Side-chain recognition in the active-site cleft of dihydrofolate reductase

The cleft of dihydrofolate reductase poses a problem of mixed chemistry. Hydrocarbon side chains lie beside charged groups and exposed backbone, so a binder must cover greasy surface while repaying the polar groups it strips of water.

The target sequence is MISMIAAFSKGRVIGKDGEMPWHLPADLKHFKNVTSGHPVLMGRKTFESIGRPLPKRQNIVLTRDKDFTSQGIEVIHDFSEVDPLMADEKEFFVIGGATIYEQLMKKAERLYITEIEATFEGDTHFPPISDLEWKVVSSEKGIVDEKNPYPHTFIIYERI

The starting binder, a 63-residue miniprotein, is EDEEDDEEEFMRYLRRLRRRYGKNPRVNKIVRRVENADSDNYEELMDAAIEELVYIFRAQDDD

Predicted complex (target, then binder):
Amino acid sequence: MISMIAAFSKGRVIGKDGEMPWHLPADLKHFKNVTSGHPVLMGRKTFESIGRPLPKRQNIVLTRDKDFTSQGIEVIHDFSEVDPLMADEKEFFVIGGATIYEQLMKKAERLYITEIEATFEGDTHFPPISDLEWKVVSSEKGIVDEKNPYPHTFIIYERI
Amino acid sequence: EDEEDDEEEFMRYLRRLRRRYGKNPRVNKIVRRVENADSDNYEELMDAAIEELVYIFRAQDDD
Repeated sequence: MISMIAAFSKGRVIGKDGEMPWHLPADLKHFKNVTSGHPVLMGRKTFESIGRPLPKRQNIVLTRDKDFTSQGIEVIHDFSEVDPLMADEKEFFVIGGATIYEQLMKKAERLYITEIEATFEGDTHFPPISDLEWKVVSSEKGIVDEKNPYPHTFIIYERI
Repeated sequence: EDEEDDEEEFMRYLRRLRRRYGKNPRVNKIVRRVENADSDNYEELMDAAIEELVYIFRAQDDD
């Protein structure tokens, strides 16, 4: 099963200048909890921004660069290569970036979305989530405190 | 490999991050936290740092 995980603010903003605009430790914890023990897929620029794989997870990088390789990851050049990499009944998480979300939106069956009720300037966005294609199956408000100053909701969508 | 090779590799990695992101206060805070550790759990601290860095930068526009 293919899932996507993202956090976005008003207007579906996910980033500005290559990084997320907010500091929200509760969402970092959520990201870690949801994806730990599962395969994760990312684009090449996302991987190269840090140059190390996420620990305790199978890391898969999708790129058109046929010469790209790195220790501790698997490289694919077409999304159809995902099927042999997935164990049966395992949940596979697309974690970014923006172009990868756009490419894989049609193949995703579940979306783990953190909606942040705040406005940030951004140059990068998550694809539209149509009520005709997606239904909310879970919604849980996050706790706002000194370390997490933005109202936020953890939402799970499933494809209709 | 052994512990000494792993630690040397982590220190080289942290230097690369500082070179690339030297003016980024979020990255510098994370890197300093690992550099200032005097604990035998260096691998755990590095894992946490990588987790936070990937989380911050996963909004890239990828091909």

The binder lays its third helix and tail in the cleft, while its first two helices meet the rim. Each mutant is compared with the parent, the best design up to that point, and mutations always refer to the binder. All structures and outcomes here are computed from models of the interface, not measured.

The first mutant combines R26K and F57L. The binder's Arg26 forms a salt bridge with target Glu19 and hydrogen-bonds to nearby backbone, while its Phe57 lies against target Glu19, Ser49 and Ile50. The mutant underperforms in silico. Lysine keeps backbone bonds but loses the salt bridge, and leucine meets the same neighbors with a smaller surface. Either could account for the decline.

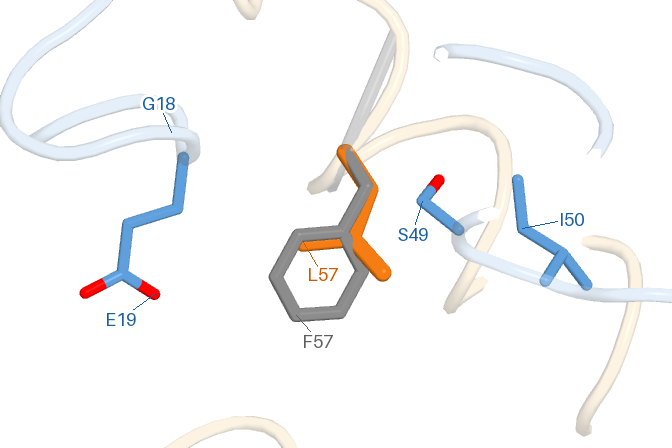
F57L is shown near target Glu19, Ser49 and Ile50, with the old side chain gray, the new one orange and the target's residues blue. Only one of the repeated predictions is pictured each time, with dashes for its possible hydrogen bonds; a bond that most other predictions lack is treated as absent in the text.

R58A and A59P alter the end of the third helix. Binder Arg58 reaches deep into the cleft, touching target Phe31 and hydrogen-bonding to Tyr101 and the backbone of Ile5 and Ile95; binder Ala59 touches target Ile14. The pair is predicted to be tolerated, with no clear gain, so the parent stays. Alanine gives up the deep contacts, but proline spreads over target Ile14, Gly15 and Met20, which may compensate.

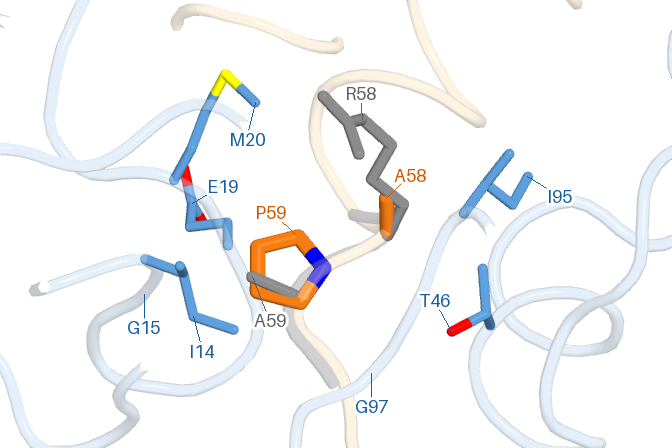
R58A and A59P are shown with target Ile14, Gly15, Met20, Thr46 and Ile95.

Another mutant joins L17F, at a leucine that only grazes target Ile50, with R58E, at the deeply inserted arginine. The calculation strongly disfavors it. The phenylalanine gains contact with target Ser49 and Ile50, but the glutamate makes only a main-chain bond to target Gly97. A carboxylate cannot donate hydrogen bonds to backbone carbonyls and is probably costly to bury here.

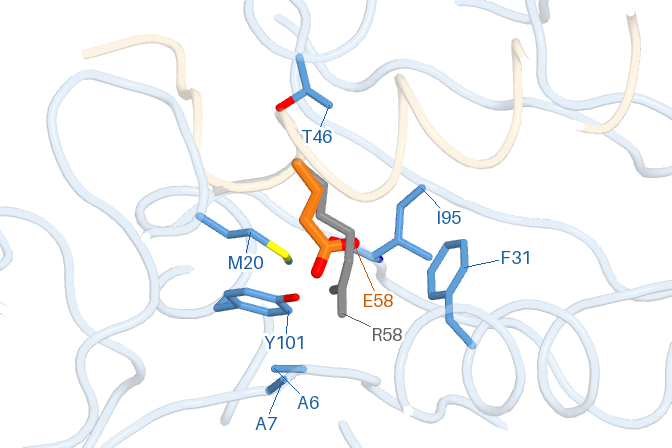
R58E is shown with target Ala7, Phe31, Ile95 and Tyr101.

Y21H and E51M come next. Binder Tyr21 rests on target Ser49 and bonds to its backbone, while binder Glu51 touches target Lys32 and pairs with Arg57. This mutant outperforms the parent in silico, and both mutations are carried forward. Histidine preserves the tyrosine's contacts, and methionine settles among target Phe31, Lys32, Leu54, Pro55 and Arg57. Covering this largely nonpolar patch may be worth more than the salt bridge.

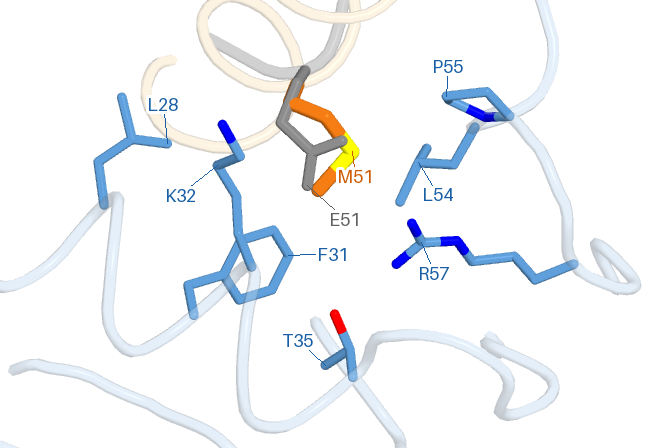
E51M is shown with target Phe31, Lys32, Leu54, Pro55 and Arg57.

M51D replaces that methionine, and D61M replaces an aspartate hydrogen-bonded to target Thr99. The combination is predicted to be damaging. Binder Asp51 restores the salt bridge to target Arg57 but leaves Phe31, Leu54 and Pro55, while binder Met61 hardly engages the enzyme. The regained ion pair apparently cannot cover both losses.

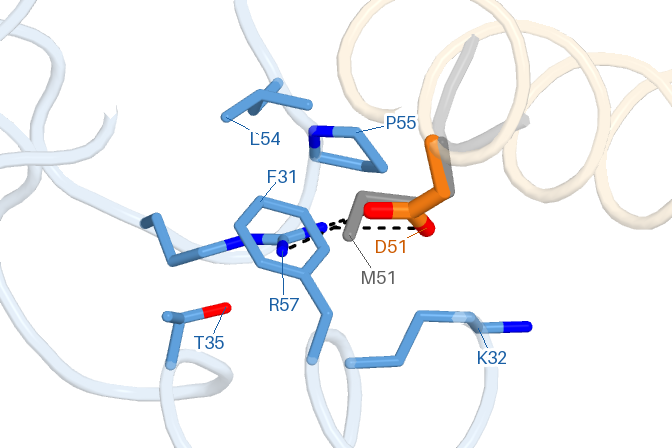
M51D is shown with target Phe31, Lys32, Leu54 and Arg57.

R26F and R58Q exchange two arginines, one paired with target Glu19 and the other bonded deep in the cleft. The result is disfavored by the calculation. Phenylalanine lies on target Glu19 and Met20 without bonding to them, and glutamine touches target Ile14 instead of reaching Ile5 and Tyr101. Lost hydrogen bonding at both sites is a plausible cause.

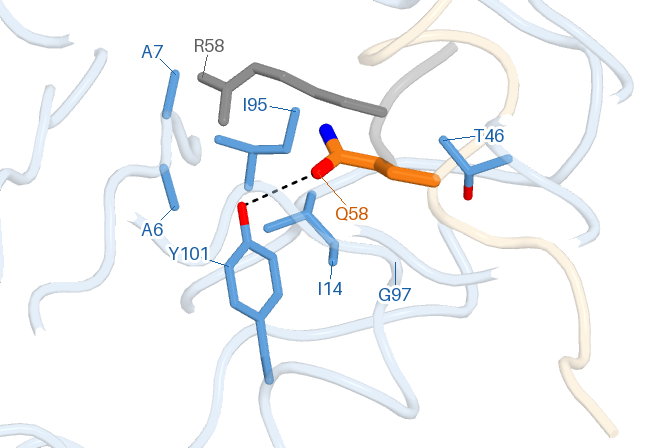
R58Q is shown with target Ile14, Thr46, Ile95 and Tyr101.

In the mutant carrying Y13N and A59M, the original tyrosine covers target Ile50, Gly51 and Arg52 and bonds to the Ile50 backbone, and the alanine touches target Ile14. It underperforms the parent in silico. Asparagine barely reaches the enzyme, and methionine finds no new partner. The salt bridge from binder Glu9 to target Arg52 also disappears, suggesting that the ring helps seat the first helix.

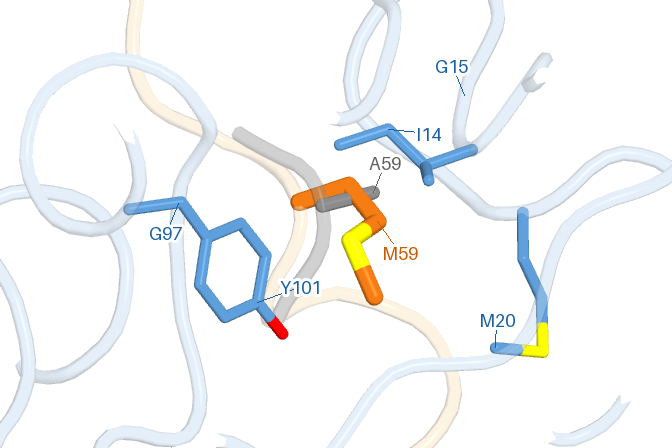
A59M is shown with target Ile14, Gly15 and Met20.

R58L and A59N revisit the deep arginine and the alanine beside target Ile14. Together they are predicted to be damaging. Leucine keeps contact with target Phe31 and Ile95 but cannot reproduce the arginine's hydrogen bonds. Asparagine adds a bond to the target's Ile14 backbone, apparently too little in return.

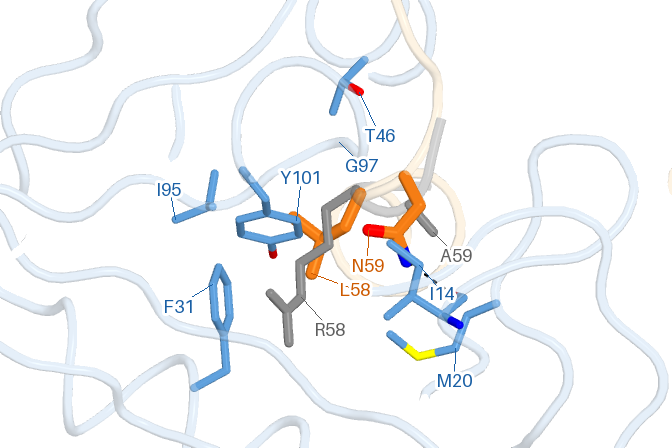
R58L and A59N are shown with target Ile14, Phe31, Ile95 and Tyr101.

Y13L and F57V remove two aromatic rings, the first lying along target Ile50 to Arg52 and the second against target Glu19 and Ser49. The mutant underperforms by a wide margin in silico. Leucine loses the bond to the target's Ile50 backbone, and valine meets target Ser49 and Ile50 but no longer Glu19. Nonpolar character alone seems a poor substitute for the reach of these rings.

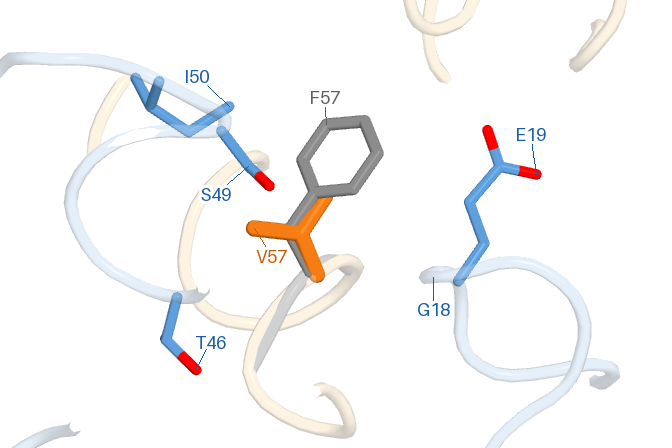
F57V is shown with target Glu19, Thr46, Ser49 and Ile50.

I50L changes a binder isoleucine resting on target Arg52, and R58A again truncates the deep arginine. The calculation strongly disfavors this pair. Leucine adds contacts with target Ile50 and Leu54, while alanine makes only a main-chain bond to target Ala98. R58A was tolerated alongside A59P in the earlier parent, so its cost may depend on what else fills the cleft, although I50L could also contribute.

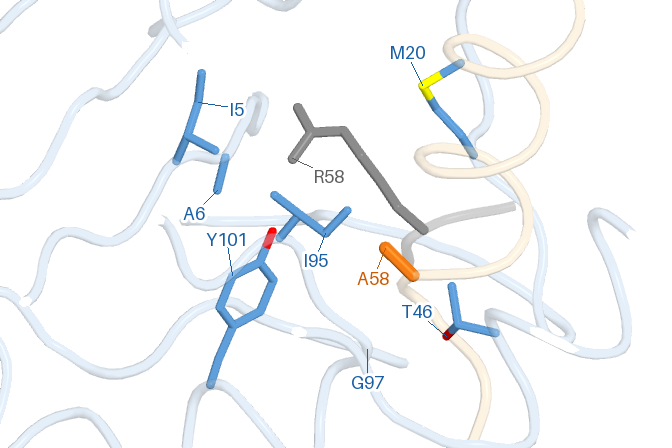
R58A is shown with target Ile5, Ile95, Gly97 and Tyr101.

N24Y replaces an asparagine hydrogen-bonded to target Glu19, and R58V shortens the side chain that reaches target Ile5 and Tyr101. The pair is predicted to be severely damaging. Tyrosine merely leans on Glu19, which also loses its salt bridge to binder Arg26, and valine touches only target Ile95. Polar attachments at both rim and floor are lost, probably explaining the large effect.

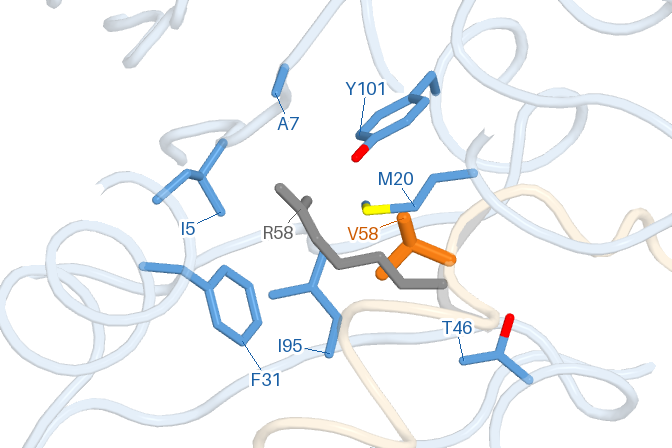
R58V is shown with target Ile5, Phe31, Ile95 and Tyr101.

Y55L and A59I act inside the cleft. Binder Tyr55 sits among target Met20, Leu28 and Phe31 and hydrogen-bonds to Asp27, while binder Ala59 touches only target Ile14. The calculation favors this mutant, which becomes the parent. Leucine keeps the nonpolar contacts without the Asp27 bond, and isoleucine extends across target Ile14, Gly15, Gly18 and Glu19. Better filling of this loop may drive the gain, though the two mutations are not tested separately.

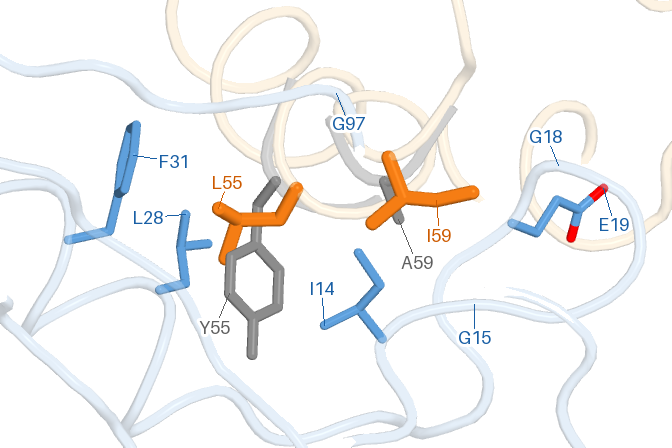
A59I and Y55L are shown with target Ile14, Gly15, Glu19, Leu28 and Phe31.

F57Y adds a hydroxyl to the ring against target Glu19 and Ser49, and D63N neutralizes a terminal side chain with no steady contact. The mutant is disfavored by the calculation. Tyrosine keeps the same partners, and asparagine only brushes the enzyme. The contacts do not explain the decline.

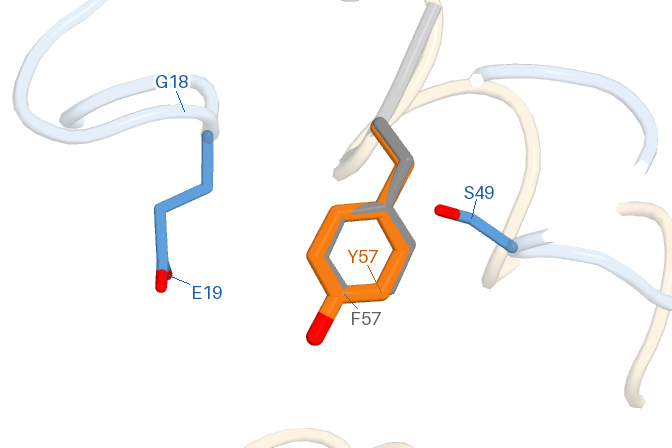
F57Y is shown with target Gly18, Glu19 and Ser49.

With M51I and F57L, the residues replaced are the methionine spanning target Phe31 to Arg57 and the phenylalanine against target Glu19 and Ser49. A large loss of performance follows in silico. Isoleucine misses target Leu54 and Arg57, and leucine retains only target Ser49. Both replacements probably lack the reach to fill their sites.

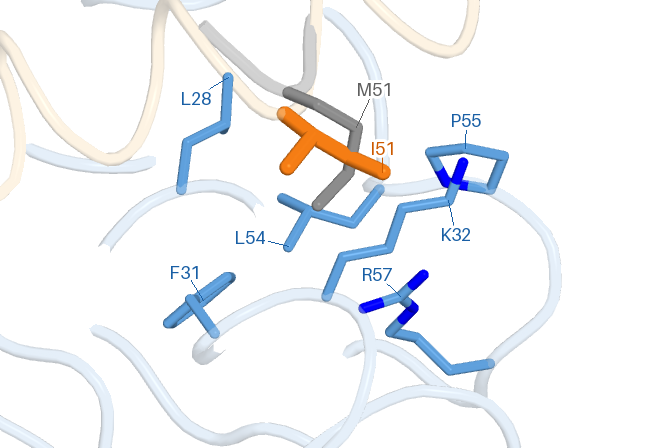
M51I is shown with target Phe31, Lys32, Leu54, Pro55 and Arg57.

V54W enlarges a valine nestled against target Phe31, Ile50 and Leu54, and D62N alters an aspartate bonded to the backbone of target Arg44. The combination is predicted to be highly damaging. Tryptophan reaches target Met42, Thr46 and Ile95 but leaves Phe31, and asparagine loses the backbone bond. The indole may crowd the helix, and an amide may suit the start of the target's helix less well than a negative charge.

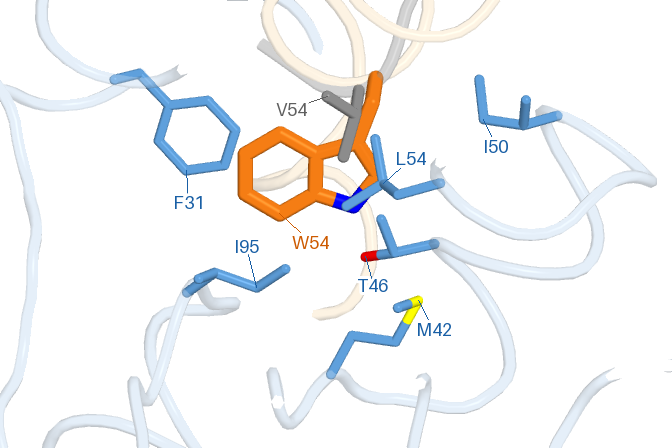
V54W is shown with target Phe31, Met42, Ile50, Leu54 and Ile95.

Y13R replaces the tyrosine on target Gly51 and Arg52, and R26H replaces the arginine that grips target Glu19 and the backbone of Met20 and Trp22. The mutant markedly underperforms in silico. Binder Arg13 touches only target Gly51, and the histidine turns to target His23. Both sides of the rim lose their original hydrogen bonds, and positive charge near target Arg52 may add to the cost.

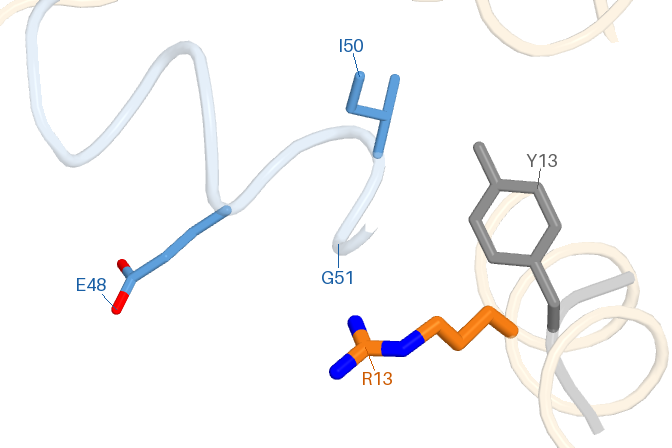
Y13R is shown with target Glu48, Ile50 and Gly51, with the old binder laid onto the new pose.

R16F changes an arginine bonded to the backbone of target Gly51, and I50V trims an isoleucine touching target Arg52 and Leu54. The pair is predicted to be advantageous and is carried forward. Phenylalanine lies on target Ile50 and Gly51, and valine adds target Ile50 while keeping the earlier contacts. Together they may close more snugly around this loop, with less positive charge near its arginine.

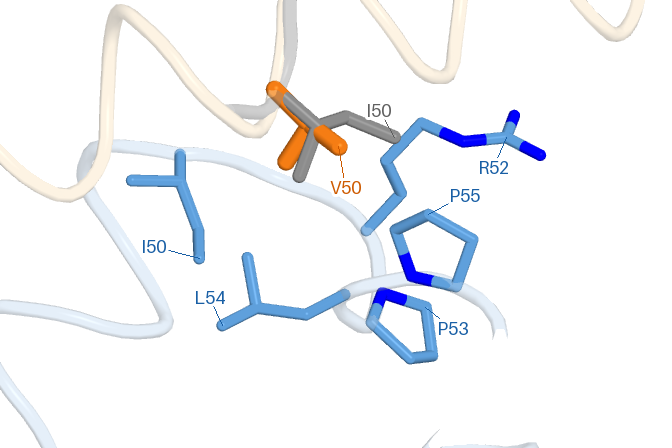
I50V is shown with target Ile50, Arg52, Leu54 and Pro55.

N24R replaces the asparagine bonded to target Glu19, and L53D replaces a leucine lying on target Ile50. The calculation strongly disfavors the mutant and cannot place it with confidence, so no new contacts can be assigned. A charge forced against nonpolar surface is a possible cause, but the arginine cannot be excluded.

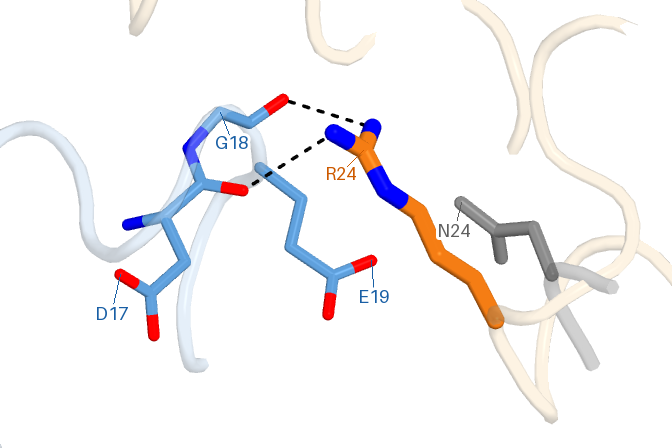
N24R is shown with target Asp17, Gly18 and Glu19.

E9L removes a salt bridge to target Arg52, and R20L replaces an arginine that touches target Glu48 and Ser49 and bonds to the Glu48 backbone. Performance is essentially unchanged in silico, and the parent is kept. Binder Leu9 makes no steady contact and Leu20 retains target Ser49. Binder Asp47 now pairs with target Arg52, suggesting that such exposed ion pairs can replace one another.

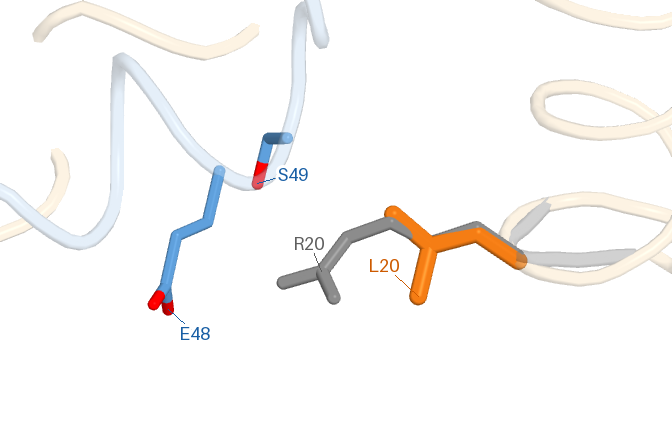
R20L is shown with target Glu48 and Ser49.

The best design carries R16F, Y21H, I50V, E51M, Y55L and A59I. It far outperforms the starting binder in silico, and its interface is predicted with confidence.

Its sequence is EDEEDDEEEFMRYLRFLRRRHGKNPRVNKIVRRVENADSDNYEELMDAAVMELVLIFRIQDDD

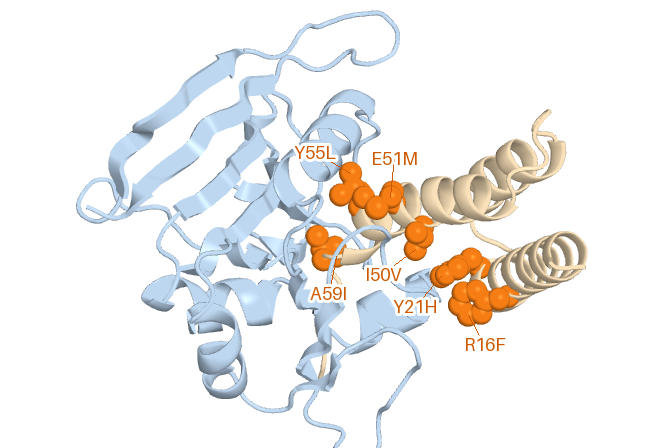
The whole final complex is shown with the target pale blue, the binder pale orange and the side chains that differ from the start as orange spheres.

Because the mutations come in pairs, preferences at single positions remain inferences. The predictions favor a closely fitted nonpolar face on the binder's third helix: valine at 50 and 54 and leucine at 53 around target Ile50 and Leu54, a long, flexible methionine at 51 and leucine at 55 beside target Phe31, and phenylalanine at 57 against target Glu19 and Ser49. Isoleucine at 59 covers the loop following target Ile14, while aromatic rings at binder positions 13 and 16 cover the rim around target Gly51.

The favored polar groups are those that meet backbone or anchor the rim. Binder Arg58 reaches the cleft floor, and its removal is tolerated only alongside proline at 59. Binder Asn24 and Arg26 hold the loop bearing target Glu19, binder His21 bonds to target Ser49, and the aspartates at 61 and 62 secure the tail. The calculations argue against acids at binder positions 51, 53 and 58, a bulky ring at 54, and the loss of the rings at 13 and 57, whereas the exposed charges at 9 and 20 appear replaceable.